Antibody variants against a bacterial catechol 2,3-dioxygenase-like enzyme

The antibody Fv covers two helical stretches and the adjoining loops and strand of its target, a bacterial catechol 2,3-dioxygenase-like lactoylglutathione lyase family enzyme. One side of this surface is largely acidic, with hydrophobic residues interspersed, while the other is rich in arginine.

Target sequence: MAMRRSFPTVLSDRLPETRDFYVDLLGFEVAFDSDWYVALRRSDRDAEHELALWAVGHELVPPPYRADPGGVILTFLVDDVDAVHAEARRLRIPVVAPPRDLFHGRRQMLVTDPNGMLVEVSSPSTPSPAFAAEIRRRGRAPETTG

Starting Fv: VH: QVQLQESGPGLVKPSETLSLTCTVSGFSITDYAIHWVRQAPGKGLEWLGVIYGEGDSYYNTPFTSRLTISVDTSKNQFSLKLSSVTAADTAVYYCARQSFSYLDHWGQGTLVTVSS VL: EIVLTQSPDFQSVTPKEKVTITCRASQSLRQRFHWYQQKPDQSPKLLIKHIFLLESGIPSRFSGSGSGTDFTLTINSLEAEDAATYYCQQGQSDVWTFGQGTKLEIK

Modelled complex:
């Protein structure tokens, strides 16, 4: 079985604002724009990244599923989260948690998009010695940091 | 219902300080940045600078020695002061609200004439 | 600093014509490029954001295109009310800049 593509779809009652958030903060380009559906793409050297937006009240969304976002974090691993943090401040995007080094080797920032979706933007950092030792003991390969 | 309104004296003498106020309503002043843009008669738009609600400001390079932009959050007001004015500073002055990388709401503008 | 240069500076136009205005950036831009319309005696108004996305309430005869350093605003069948000055703007660098403007007048 071959999976051709996978990408999240964010449900929103404020599509233009949500589109502009991902375009300006995370450098997505608009591949398609309409009153009910937006397709966002970003291409970097060897990777293609996709995100879709749907009007939350659109008929293609079954009524029980027309809800606020929850239980999901959209995660974007970037080269320099501090640069993205500076942009978030310039763009007046609310920062839930400013960049900090986490024990598992990510420097993480948390922001919210216009729908209240939690968005993680992270770059590589050095894991704590205790965590690195735990990973070696369990025999798991560390996550690629790029 | 987002509104911005510039106010100040219409006439300023050369070498004095131009002082303007931008009064805003319909949004939280701490959530948005305000830009100042001016337009000399018959000329184009010139970006002067920006201030964020927490008080940080950034100025266009030619104005760094003469321009001060400030905010008074208790009054929902932004202020512009331009010192040592000359006839070249005669312009309509606008304040405008930043959304993302663009200016989505503009004040009506106020004409300031520098004349002796 | 990113300099934006528009062409032409001025154009006398006839209703129903197709009008094209260009803006060139001194450096490559991402999507932080926008167009404004300023009618006589009015404040500027956001017209097109992120190169080609029309602001709410803007007629579909307006369109934007371009990438890198070359950007275009097109009016496809000009109407008399479109007589205005048009400005491009970049929001990519710390210092924002506008193009010098393109004035359209009806013949």

Binder residues carry the prefix H: (heavy chain) or L: (light chain), and unprefixed residues belong to the target. Numbering is sequential along each chain. All structures and effects on binding are computed predictions, not laboratory measurements. Each mutant is built on, and compared with, the incumbent, meaning the best design so far.

(1) H:p.Phe100Lys replaces a CDR-H3 ring that rests against Glu17, Asp20, Phe21 and Asp24. The mutation is predicted to be very harmful, and no reliable pose emerges. Although lysine complements the charge of this helix, the site probably needs the broad packing surface of a ring.

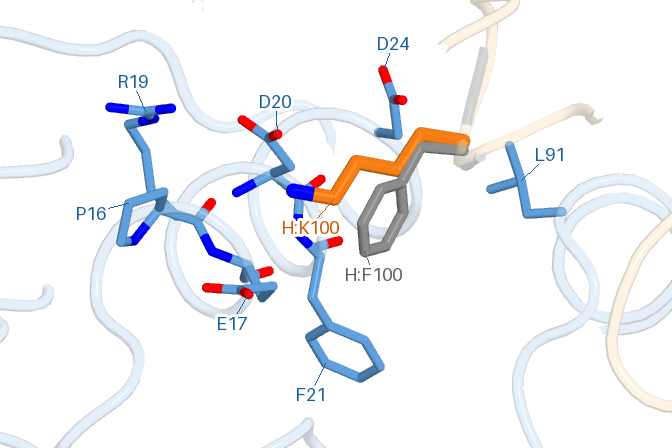
H:p.Phe100Lys is overlaid on the incumbent's pose, with the old side chain gray, the new one orange and target residues, including Glu17, Asp20, Phe21 and Asp24, blue. Dashes in these pictures mark polar contacts in a single prediction; the text follows the consensus of the predictions, so the two can differ.

(2) L:p.Leu53Glu alters a CDR-L2 leucine lying against Arg19, Val30 and Asp33. It is predicted to be strongly harmful. The Fv cannot be placed with confidence, perhaps because lost hydrophobic contact with Val30 and repulsion from Asp33 outweigh any attraction to Arg19.

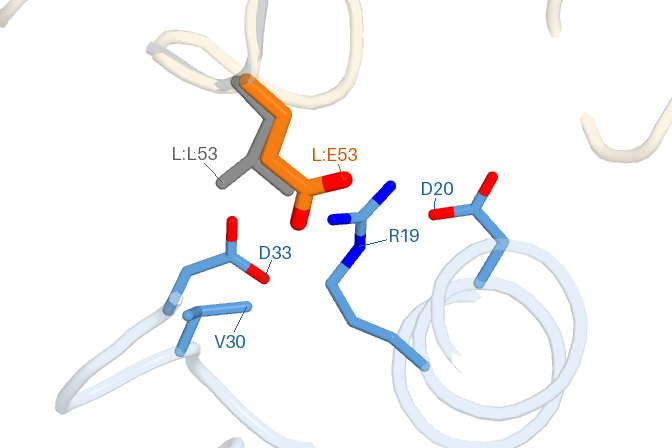
L:p.Leu53Glu is overlaid on the incumbent's pose beside Arg19, Val30 and Asp33.

(3) L:p.Arg32Asn shortens a CDR-L1 residue that forms salt bridges with Asp24 and Glu87, hydrogen-bonds to the Asp24 backbone and sits near the like-charged Arg90. The effect is predicted to be severely harmful, leaving the pose uncertain. Short, neutral asparagine presumably cannot span the two acidic residues.

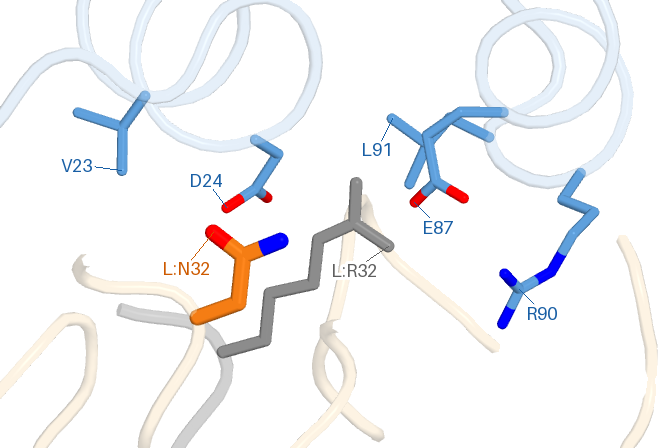
L:p.Arg32Asn is shown with Asp24, Glu87 and Arg90.

(4) L:p.Lys49Tyr changes a framework lysine that pairs with Asp20 while lying close to the positive Arg19. Tyrosine here is predicted to be very harmful. No dependable complex is modelled, suggesting that the salt bridge is worth more than relief from the nearby like charge, though the ring's bulk may also matter.

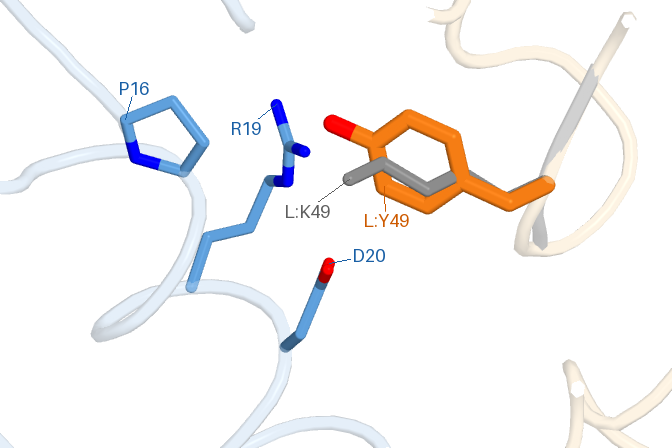
L:p.Lys49Tyr is overlaid on the incumbent's pose near Pro16, Arg19 and Asp20.

(5) H:p.Ser101Met enlarges a CDR-H3 serine that hydrogen-bonds to Asp24 through both backbone and side chain. This is predicted to be highly harmful, and the binding geometry is unresolved. Methionine lacks the hydroxyl and may be too large to let the loop approach Asp24.

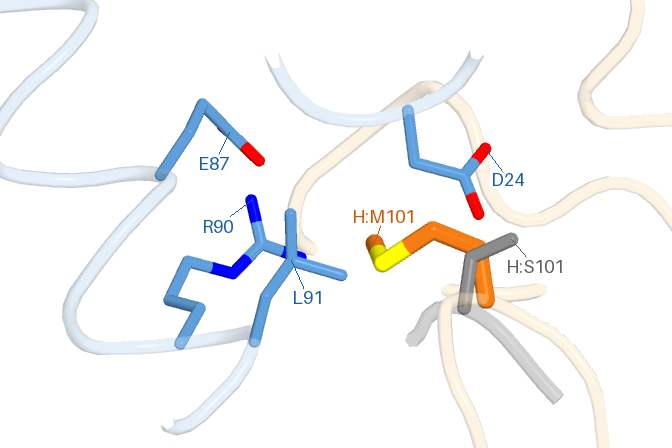
H:p.Ser101Met appears with Asp24, Glu87, Arg90 and Leu91.

(6) L:p.Arg32His puts an imidazole in place of the arginine linking Asp24 and Glu87. The exchange is predicted to be strongly harmful and yields no trustworthy pose. Like asparagine, histidine is shorter than arginine and largely uncharged, so it probably serves these carboxylates poorly.

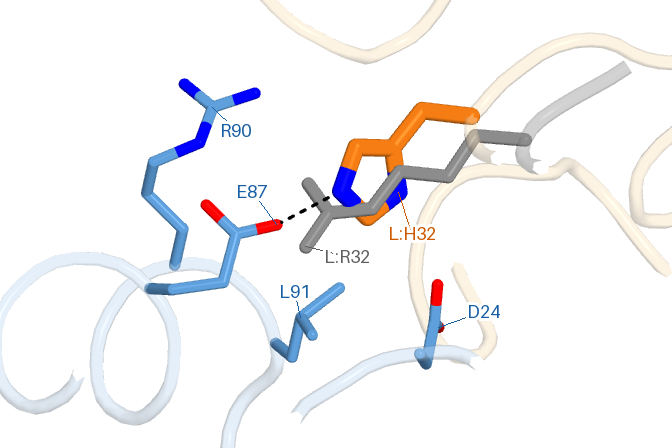
L:p.Arg32His is drawn among Asp24, Glu87, Arg90 and Leu91.

(7) L:p.Arg32Lys exchanges the same arginine, with its bridges to Asp24 and Glu87, for lysine. The mutation is predicted to be helpful, and this mutant becomes the incumbent. L:Lys32 keeps the Glu87 salt bridge and the bond to the Asp24 backbone, and lies against both residues. The Asp24 salt bridge disappears, as does the contact of H:Ala33 with Arg92, but so does the close approach to Arg90. A long cationic side chain seems necessary here, and lysine may supply it with less repulsion.

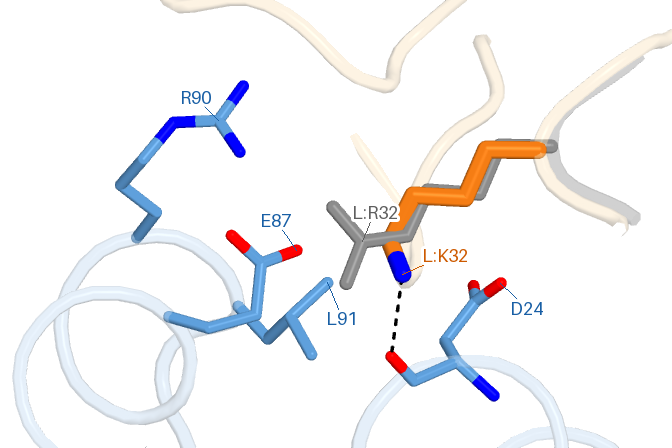
L:p.Arg32Lys is shown beside Asp24, Glu87, Arg90 and Leu91.

(8) L:p.Phe52Ile substitutes a branched aliphatic side chain for a CDR-L2 ring in contact with Val30. Isoleucine is predicted to be helpful and is carried forward alongside L:Lys32. It only grazes Val30, so the contacts do not explain the gain.

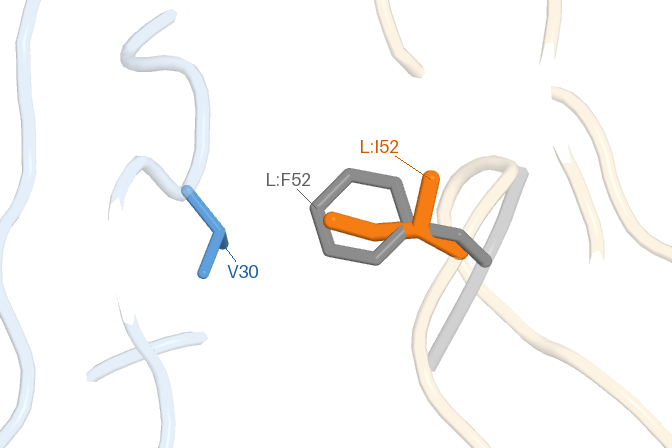
L:p.Phe52Ile is shown with Val30.

(9) H:p.Tyr102Arg replaces a CDR-H3 tyrosine hydrogen-bonded to Asp20. The change is predicted to be very harmful. Arginine forms a salt bridge with Asp20, but L:Lys49 loses its own, and H:Phe100 trades contact with Glu17 for Leu91 and Ile93. The new charge may simply displace an existing partner while disturbing the loop.

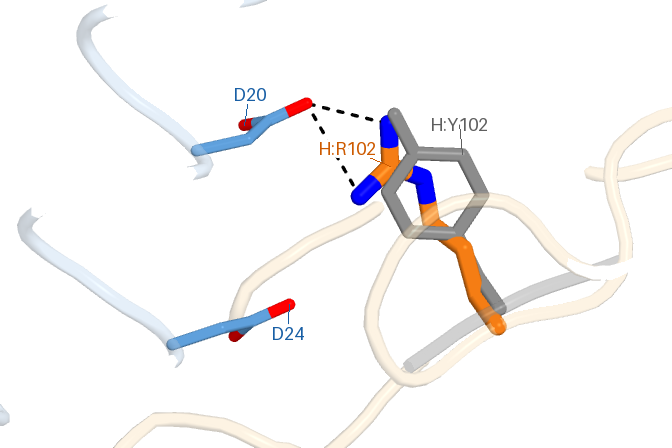
H:p.Tyr102Arg appears next to Asp20 and Asp24.

(10) H:p.Gln98Ile affects a CDR-H3 glutamine that hydrogen-bonds to the Arg90 backbone. It is predicted to be severely harmful. Isoleucine finds no lasting target contact, and the backbone hydrogen bonds from H:Thr30 to Arg92 and H:Ser101 to Asp24 vanish. H:Phe100 again exchanges Glu17 for Leu91 and Ile93, while H:Asp56 gains a salt bridge with Arg92. The amide probably helps hold the heavy-chain loops in register.

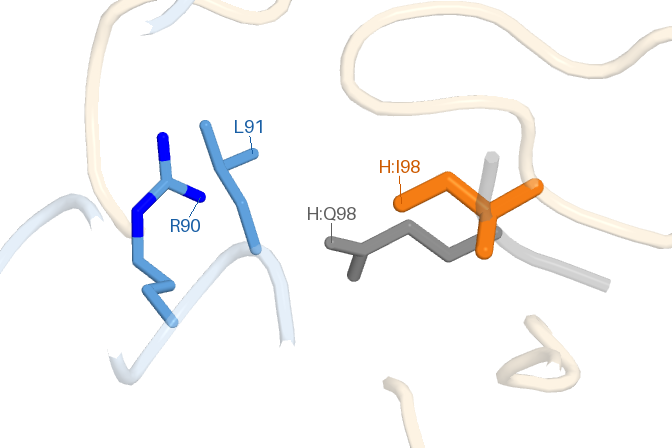
H:p.Gln98Ile is drawn with Arg90 and Leu91.

(11) L:p.Gln31Lys adds charge where a CDR-L1 glutamine nestles against Val23 and Glu29. Lysine at this position is predicted to be highly harmful. No clear pose results despite the neighbouring glutamate, which suggests that glutamine's shape and neutral amide matter more than charge pairing.

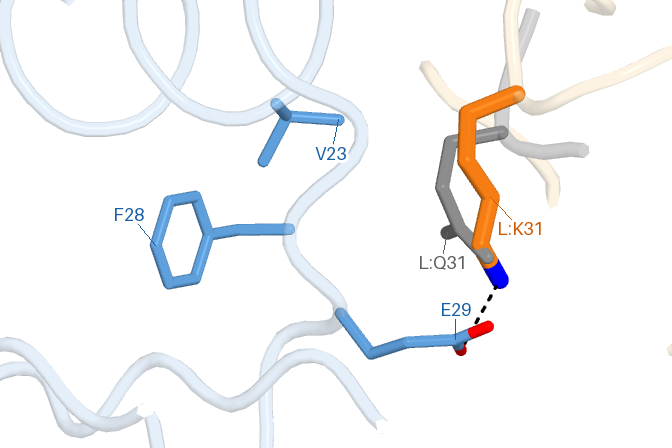
L:p.Gln31Lys is shown near Val23, Phe28 and Glu29.

(12) L:p.Gln31Ala reduces that glutamine, which touches Val23 and Glu29, to a methyl side chain. This too is predicted to be very harmful, with the complex poorly defined. Alanine probably cannot fill the space, and together the two mutants point to a specific fit for glutamine.

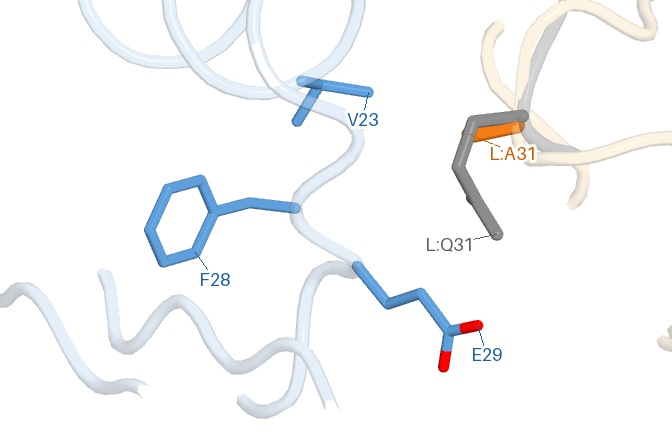
L:p.Gln31Ala appears with Val23, Phe28 and Glu29.

(13) H:p.Phe100Tyr adds a hydroxyl to the ring covering Glu17, Asp20, Phe21 and Asp24. The addition is predicted to be harmless but brings no clear gain, so the incumbent stands. Tyrosine retains these contacts, touches Ile93 and hydrogen-bonds to the Glu17 backbone, while L:Arg30 loses a bond to the Gly27 backbone. The shared aromatic ring appears to be what counts.

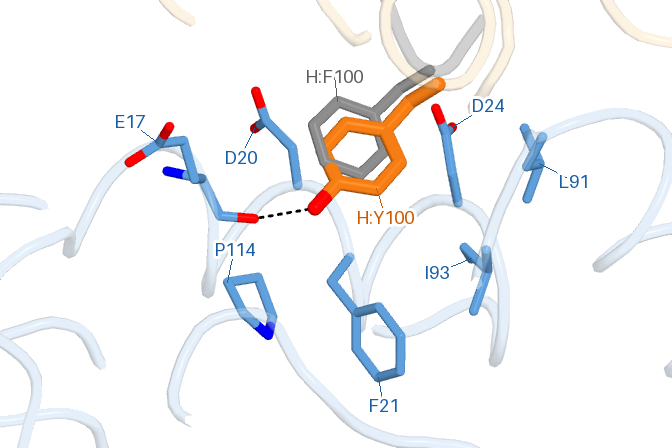
H:p.Phe100Tyr is drawn among Glu17, Asp20, Phe21, Asp24 and Ile93.

(14) H:p.Asp31Ile replaces a CDR-H1 aspartate that only brushes Arg92. The mutation is predicted to be harmful, although the isoleucine backbone hydrogen-bonds to Arg92 and H:Asp56 gains a salt bridge with Arg89. These contacts do not account for the decline, which may reflect lost negative charge near the arginines.

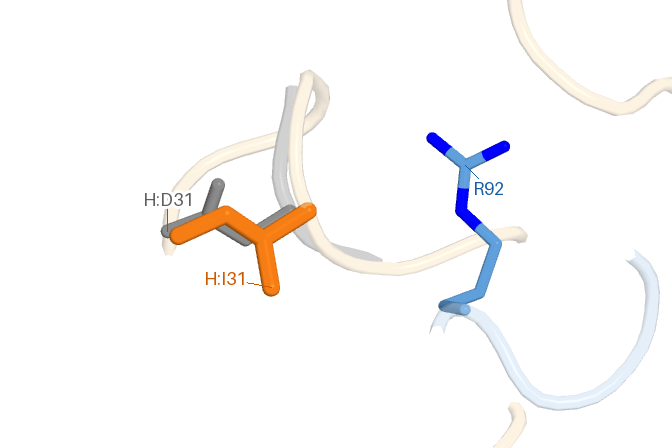
H:p.Asp31Ile is shown beside Arg92.

(15) H:p.Tyr52Asp places a carboxylate where a CDR-H2 ring leans on Arg92. It is predicted to be helpful, and the mutant takes over as incumbent. H:Asp52 forms a salt bridge with Arg92, H:Asp56 gains bridges to Arg89 and Arg92, and H:Gln98 adds a hydrogen bond to the Leu91 backbone. Arg92 loses its links to H:Thr30 and H:Glu54, and L:Arg30 its bond to Gly27. On balance, the pair of aspartates seems to complement the arginines better.

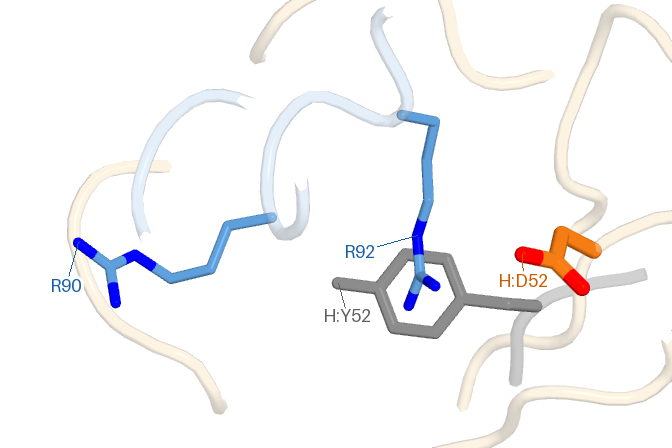
H:p.Tyr52Asp appears with Arg90 and Arg92.

(16) H:p.Phe100Glu exchanges the CDR-H3 ring, now touching Glu17, Asp20, Phe21, Asp24 and Ile93, for an acid. Glutamate is predicted to be strongly harmful, and no convincing pose remains. It probably both forfeits the aromatic packing and repels the three surrounding carboxylates.

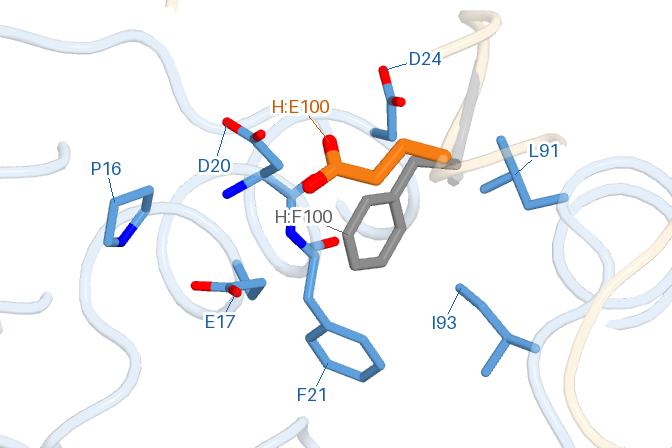
H:p.Phe100Glu is overlaid on the incumbent's pose among Glu17, Asp20, Phe21, Asp24 and Ile93.

The best design overall is mutant 15, which carries H:p.Tyr52Asp + L:p.Arg32Lys + L:p.Phe52Ile. Its predicted binding ranks far above that of the start, and its interface is modelled with moderate confidence.

Final Fv: VH: QVQLQESGPGLVKPSETLSLTCTVSGFSITDYAIHWVRQAPGKGLEWLGVIDGEGDSYYNTPFTSRLTISVDTSKNQFSLKLSSVTAADTAVYYCARQSFSYLDHWGQGTLVTVSS VL: EIVLTQSPDFQSVTPKEKVTITCRASQSLRQKFHWYQQKPDQSPKLLIKHIILLESGIPSRFSGSGSGTDFTLTINSLEAEDAATYYCQQGQSDVWTFGQGTKLEIK

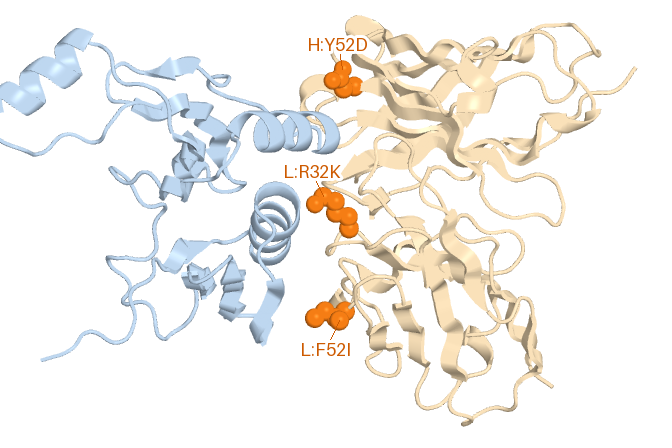
The final complex is shown with the target pale blue, the binder pale orange and the side chains that differ from the start as orange spheres.

Against the acidic helix, the predictions favor an aromatic ring at H:100, either phenylalanine or tyrosine, flanked by the hydrogen-bond donors H:Ser101 for Asp24 and H:Tyr102 for Asp20. L:Lys49 supplies a countercharge to Asp20, and L:His50, which is not varied, bonds to both aspartates. Between Asp24 and Glu87, L:32 is best long and positive, with lysine ahead of arginine. Along the strand, the preferred residues are L:Gln31 and the aliphatic L:Ile52 and L:Leu53. On the arginine-rich side, the favored arrangement has H:Asp52 and H:Asp56 pairing with the arginines, H:Asp31 retained nearby and H:Gln98 bonding to the target backbone.

The predictions disfavor a charge of either sign at H:100, shorter neutral residues at L:32, an acid at L:53 and hydrophobic replacements for the polar anchors. They also caution against adding a charge merely because an opposite one lies nearby, especially when it costs packing or competes with an existing salt bridge.